A binder for this site on the cell division protein ZapC from Paraglaciecola faces a mixed surface, with aromatic and aliphatic side chains lying among acidic ones. Covering nonpolar groups is generally favorable, but a polar group stripped of its water needs a new partner. Our binder is an antibody Fv, with VH, VL and the target each numbered sequentially.

Target sequence: MSDWYWFSENRQLMLSMGEEWQCTTAYGQQQIIDLPKSQQLFNLSDMECYLLLAEHLVASGGQFSDAQLTHILINATAATMFHKPVSPKSWFLDEIESFGFHHRLARVVNKFNTGVVLVLTDEHNLATCMLISSKLQLNENKFLRQFDLIKLAKNRLEPLLAETSSQLTA

Starting Fv: VH: QVQLVQSGAEVKKPGASVKVSCKAFGYTFIYHPIHWVRQAPGQGLEWVGWILPKSGYARYAQKFQGRVTMTRDTSISTAYMELSRLRSDDTAVYYCARGNPFELFDIGPYWGQGTMVTVSS VL: DIQMTQSPSSVSASVGDRVTIACQASQSISSSLNWYQQRPGKAPQLLIYKASRLQSGVPSRFSGSGSGTDFTLTINSLQPEDFATYYCQQNNLLPLTFGGGTKLEIK

All structures and binding effects here are predicted by a model, and none is an experimental observation. Each variant is compared with the parent sequence, the best design up to that point.

We begin with VH Y31F + L52I. VH Tyr31 rests against target Leu44, Met47 and Leu51 and hydrogen-bonds to Glu48, while VH Leu52 touches target Glu55. The pair is expected to enhance affinity and enters the parent sequence. Phe31 gives up the Glu48 bond and the Leu51 contact but reaches target Met1 and Trp4, and Ile52 takes over Leu51. VH His32 also meets Trp4. Broader nonpolar coverage may outweigh the hydrogen bonds lost here and elsewhere, though neither mutation can be credited alone.

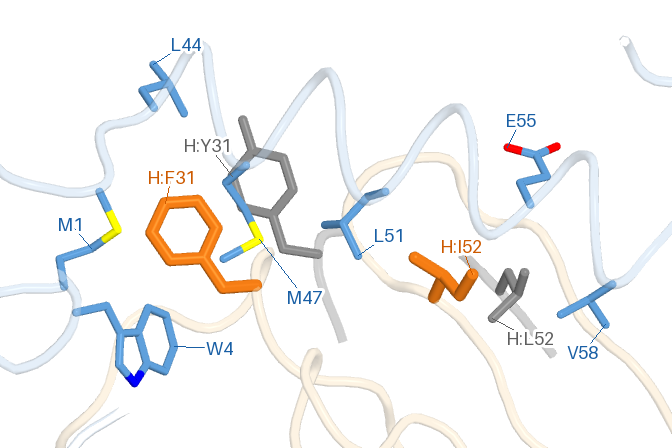
VH Y31F + L52I, with old side chains gray, new ones orange, and target residues including Trp4, Met47 and Leu51 blue. Only one of the repeated predictions is pictured each time, with dashes for its possible hydrogen bonds; the description keeps to bonds found in a majority of the models.

VL N92L replaces an asparagine whose backbone hydrogen-bonds to the backbone of target Asp66. The variant is predicted to bind worse. Leu92 leans on target Ser65, but the bond disappears, suggesting that a side chain can matter through the way it positions the main chain.

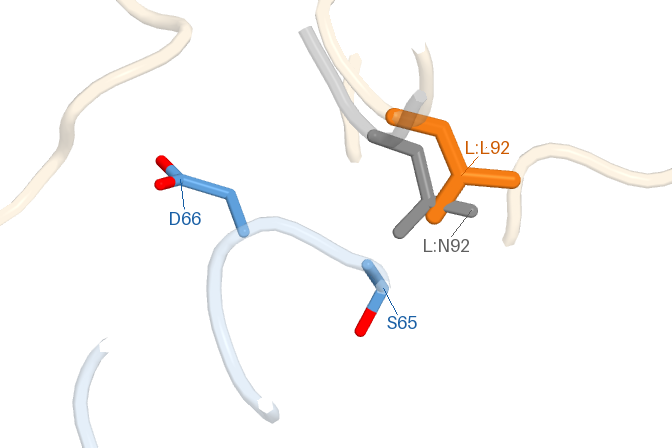
VL N92L beside target Ser65 and Asp66.

VH E103K reverses the charge of a CDR-H3 glutamate that lies near the likewise negative target Asp66. The mutation is expected to reduce affinity. Lys103 lies against target Trp21 and forms no salt bridge with Asp66. The contacts do not clearly explain the loss, but an opposite charge nearby is apparently not enough.

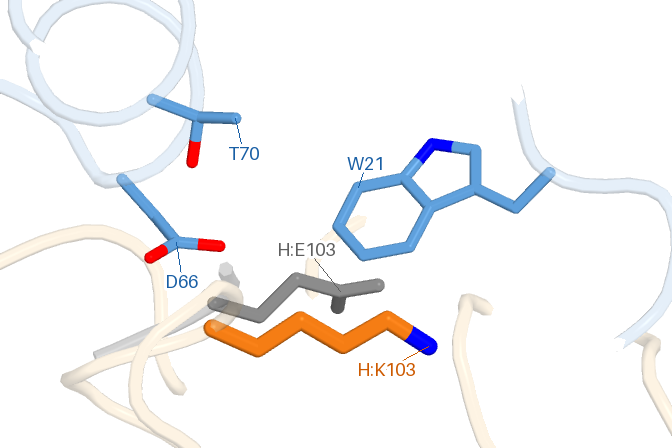
VH E103K with target Trp21, Asp66 and Thr70.

In VH F102M, the original ring sits among target Trp4, Leu15, Met17, Phe42 and Tyr50, with its backbone bonded to Thr70. This variant is a poorer predicted binder. Met102 keeps the bond and the aromatic neighbors but loses Leu15 and Met17. A slender, flexible chain probably fills this hydrophobic pocket less completely than a phenyl ring.

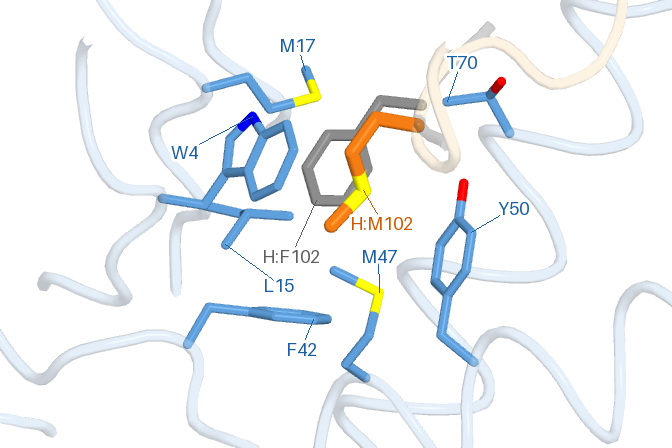
VH F102M among target Trp4, Leu15, Met17, Phe42 and Tyr50.

Now consider VH I52Y + F105N. Ile52 touches target Leu51, while Phe105 covers target Val58, Asp66 and Leu69 and bonds to Asp66 through its backbone. The combination is predicted to be severely damaging. The model finds no reliable placement for the Fv, so new contacts cannot be read. Crowding at VH 52 and lost nonpolar surface at VH 105 are both plausible causes.

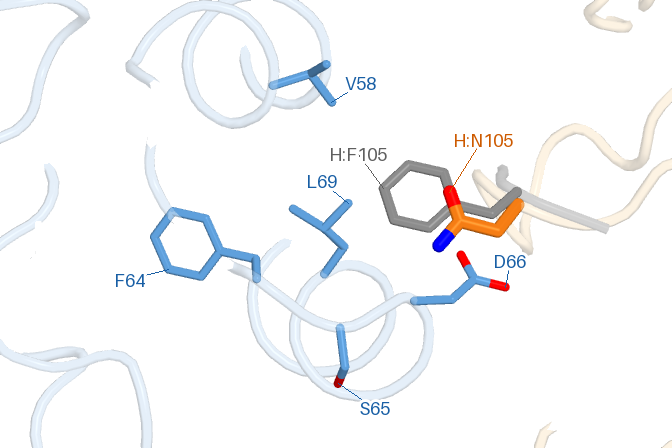
VH F105N, overlaid on the parent pose, near target Val58, Asp66 and Leu69.

VH I30D + S55E + F102S alters all three VH loops. Ile30 grazes target Leu51, Ser55 hydrogen-bonds to target Glu55, and Phe102 occupies the pocket. The variant is predicted to bind far worse, and its pose shifts. VH Asp30 has no stable partner, VH Glu55 only brushes target Met1, and VH Ser102 skims target Glu48 and Leu52. VH Lys54 also loses its salt bridge to Glu48. An emptied pocket and added acids facing an acidic helix could each contribute.

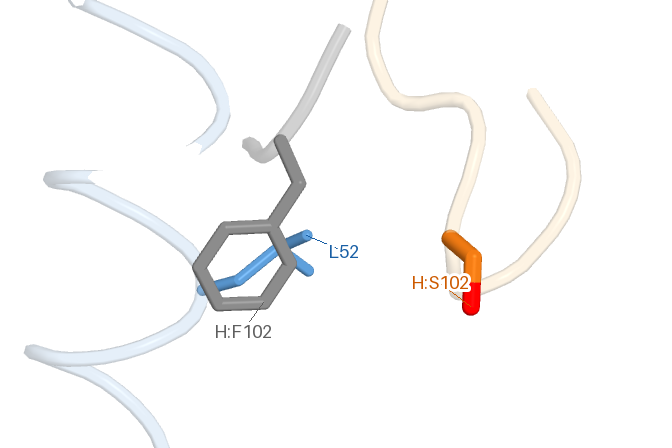
VH F102S near target Leu52, with the parent overlaid on the new pose.

The next variant joins VH F31Y + L104Y with VL N92D. Phe31 contacts target Met1, Trp4, Leu44 and Met47, and the backbones of Leu104 and Asn92 both bond to target Asp66. These mutations are expected to reduce affinity sharply. No trustworthy complex emerges, which leaves the cause unresolved, although extra bulk and a new carboxylate near Asp66 are candidates.

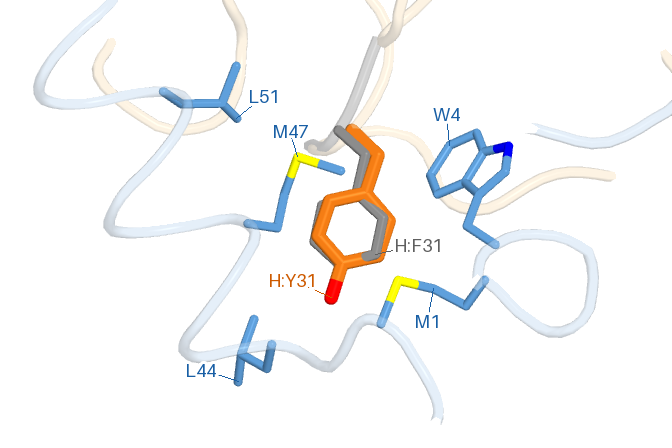
VH F31Y, overlaid on the parent pose, with target Met1, Trp4, Leu44 and Met47.

VL L96P changes a CDR-L3 leucine that has no persistent contact with the target. The result is a better predicted binder and becomes the parent sequence. Pro96 makes no lasting contact either, so the interface offers no direct explanation. Proline restricts backbone rotation and might steady the loop in a useful shape.

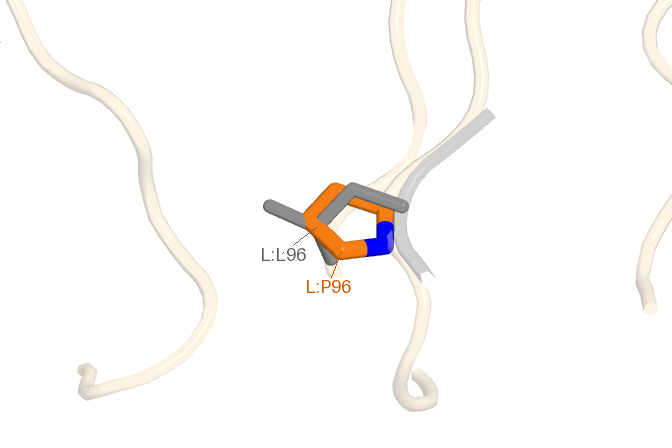
VL L96P, with no target residue close enough to draw.

VH F102S + VL K50L changes the pocket phenylalanine, which now also reaches target Trp21, and a CDR-L2 lysine that rests on the same tryptophan. The pair is predicted to be highly damaging, and the model cannot settle on a binding mode. Serine is presumably too small and polar for the pocket, but its effect cannot be separated from that of the VL mutation.

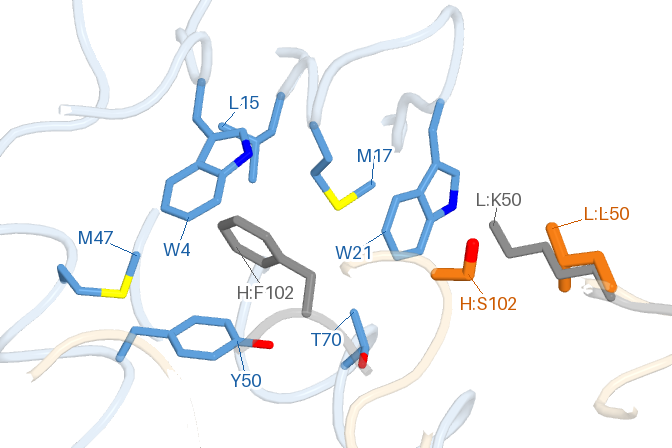
VH F102S + VL K50L, overlaid on the parent pose, with target Trp4, Trp21 and Tyr50.

VH F105M exchanges the ring lying over target Asp66 and Leu69 for a thioether chain. The variant is predicted to bind worse. Met105 retains the backbone bond to Asp66 but touches target Ser65 in place of Leu69. Trading a nonpolar neighbor for a polar one likely makes poorer use of a hydrophobic side chain.

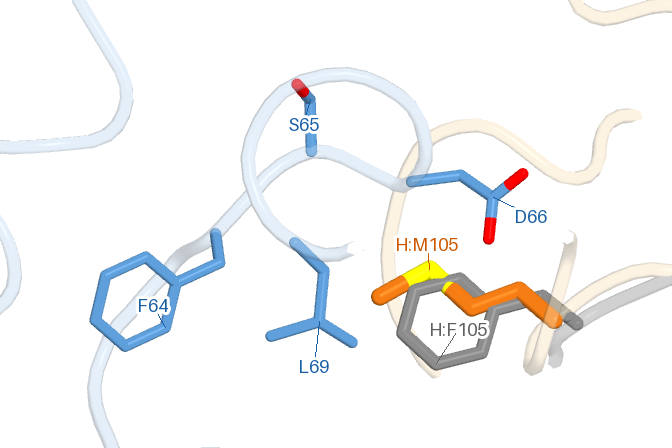
VH F105M beside target Phe64, Ser65, Asp66 and Leu69.

VH F102Y + E103D + F105W keeps each residue in its chemical family. In the parent sequence, Phe102 fills the pocket, Glu103 touches target Trp21, and Phe105 covers target Asp66 and Leu69. This is a much poorer predicted binder. Tyr102 keeps its backbone bond but, of the pocket walls, touches only target Trp4. Asp103 presses its charge against Asp66, while Trp105 adds contacts with target Val58 and the Phe64 backbone. A hydroxyl that resists burial, together with charge repulsion, may outweigh those additions.

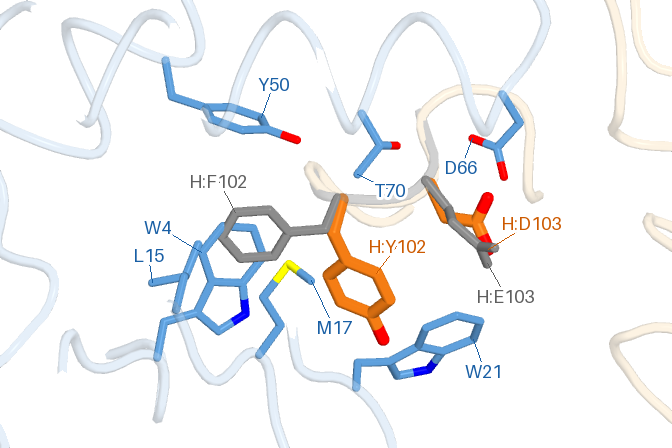
VH F102Y + E103D with target Trp4, Trp21, Tyr50 and Asp66.

In VH F31I + R59K + F105L, Phe31 starts against target Leu44 and Met47, Arg59 touches target Val58 and bonds to its backbone, and Phe105 lies on target Asp66 and Leu69. The set is expected to reduce affinity greatly. Ile31 exchanges Leu44 for target Trp4, Lys59 loses the hydrogen bond, and Leu105 keeps the same partners. These modest changes hardly explain so large a drop, though the smaller side chains may bury less surface.

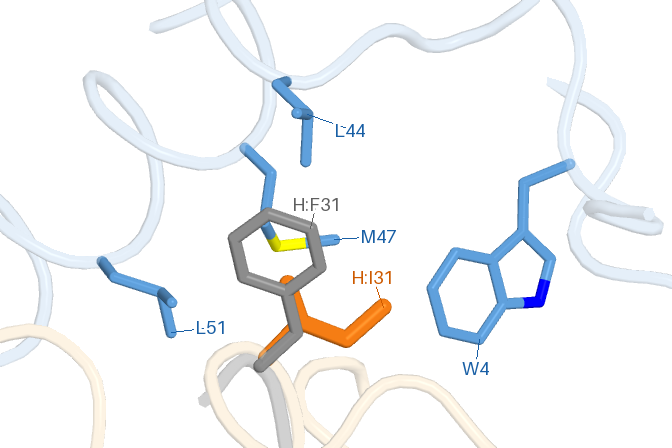
VH F31I with target Trp4, Leu44, Met47 and Leu51.

VH F31Y + P101S + F102P involves Phe31, on target Leu44 and Met47, and the pocket residue Phe102. It also replaces Pro101, which touches target Trp4 and Met47 and bonds through its backbone to Tyr50. The variant is predicted to bind much worse. Tyr31 keeps its neighbors, but Ser101 disengages and Pro102 touches only Trp4. Proline lacks both an aromatic ring and an amide hydrogen, which may account for the vacated pocket and the missing bond to target Thr70.

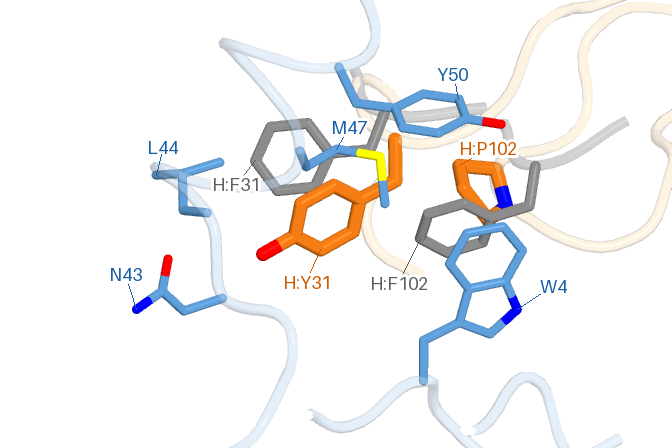
VH F31Y + F102P near target Trp4, Leu44 and Met47, with the parent overlaid on the new pose.

VH F102W + E103W enlarges both the pocket residue and its neighbor on target Trp21. This pairing is predicted to be strongly damaging. Trp103 spreads over target Trp21, Asp66, Ala67 and Thr70, but the ring of Trp102 meets only target Met1 and Trp4. The indole may be too large to enter the pocket, or the neighboring tryptophan may hold it out.

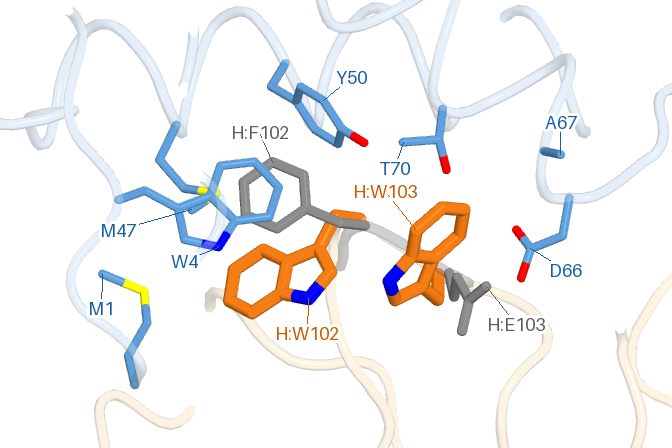
VH F102W + E103W with target Met1, Trp4, Asp66, Ala67 and Thr70.

Take next VH Y57F + E103S with VL N92E. Tyr57 lies on target Glu55 and Ala59, Glu103 touches target Trp21, and Asn92 shares a backbone bond with target Asp66. The combination is predicted to be advantageous and is carried forward. Phe57 adds target Val58, which VH Arg59 releases. Ser103 keeps Trp21 and hydrogen-bonds to Asp66, while Glu92 preserves the backbone bond and adds target Ser65. Replacing an acid with a small hydrogen-bond donor beside Asp66 is an attractive explanation, but any of the three could contribute.

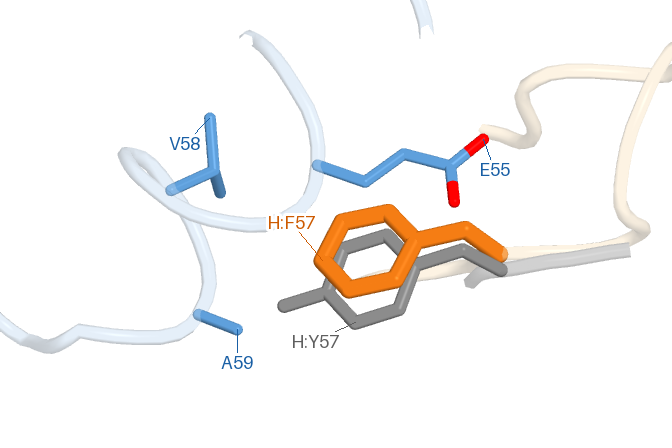
VH Y57F against target Glu55, Val58 and Ala59.

VH L104K replaces a leucine that touches target Leu69 and bonds through its backbone to Asp66. The mutation is expected to reduce affinity by a large margin. Lys104 keeps both interactions and even reaches target Ala54, so lost contacts are not the explanation. More likely, the cost comes from placing a charge among nonpolar residues with no salt bridge to compensate.

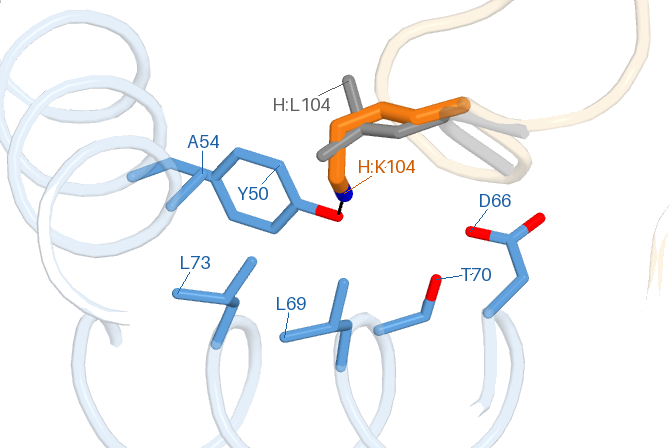
VH L104K among target Ala54, Asp66, Leu69 and Leu73.

In VH H32A + S103G + F105S, His32 initially touches target Trp4, Ser103 engages target Trp21 and Asp66, and Phe105 covers Asp66 and target Leu69. The variant is a far poorer predicted binder. Ala32 loses Trp4, Gly103 only brushes target Asp66 and Thr70, and Ser105 gains a hydrogen bond to Asp66 while leaving Leu69. The new bond probably cannot repay the combined loss of packing.

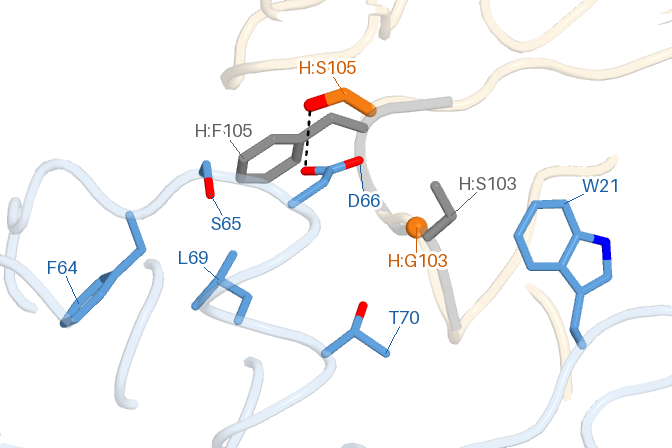
VH S103G + F105S with target Trp21, Asp66, Leu69 and Thr70.

The best design overall carries VH Y31F + L52I + Y57F + E103S and VL N92E + L96P. It is predicted to bind far better than the starting Fv, and its interface is modelled with confidence.

Final Fv: VH: QVQLVQSGAEVKKPGASVKVSCKAFGYTFIFHPIHWVRQAPGQGLEWVGWIIPKSGFARYAQKFQGRVTMTRDTSISTAYMELSRLRSDDTAVYYCARGNPFSLFDIGPYWGQGTMVTVSS VL: DIQMTQSPSSVSASVGDRVTIACQASQSISSSLNWYQQRPGKAPQLLIYKASRLQSGVPSRFSGSGSGTDFTLTINSLQPEDFATYYCQQNELLPPTFGGGTKLEIK

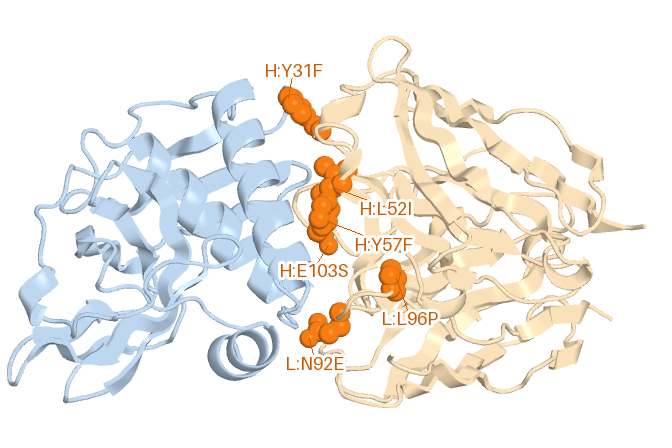
The final complex, with the target pale blue, the Fv pale orange, and side chains that differ from the start as orange spheres.

The predictions favor an interface built around CDR-H3. Phenylalanine at VH 102 fills the pocket lined by target Trp4, Leu15, Met17, Trp21, Phe42 and Tyr50, while leucine at VH 104 and phenylalanine at VH 105 cover target Leu69. Single mutations support each of these choices. Target Asp66 is held by backbone bonds from VH 104, VH 105 and VL 92, and proline is preferred at VL 96, apparently for indirect reasons.

Evidence from combined mutations is less direct, but it favors a small hydrogen-bond donor at VH 103 and nonpolar side chains at VH 31, 52 and 57, along the target helix running from Leu44 to Ala59. The predictions argue against lysine at VH 103 or 104, leucine at VL 92, and replacing either CDR-H3 phenylalanine, even with a residue that looks chemically similar.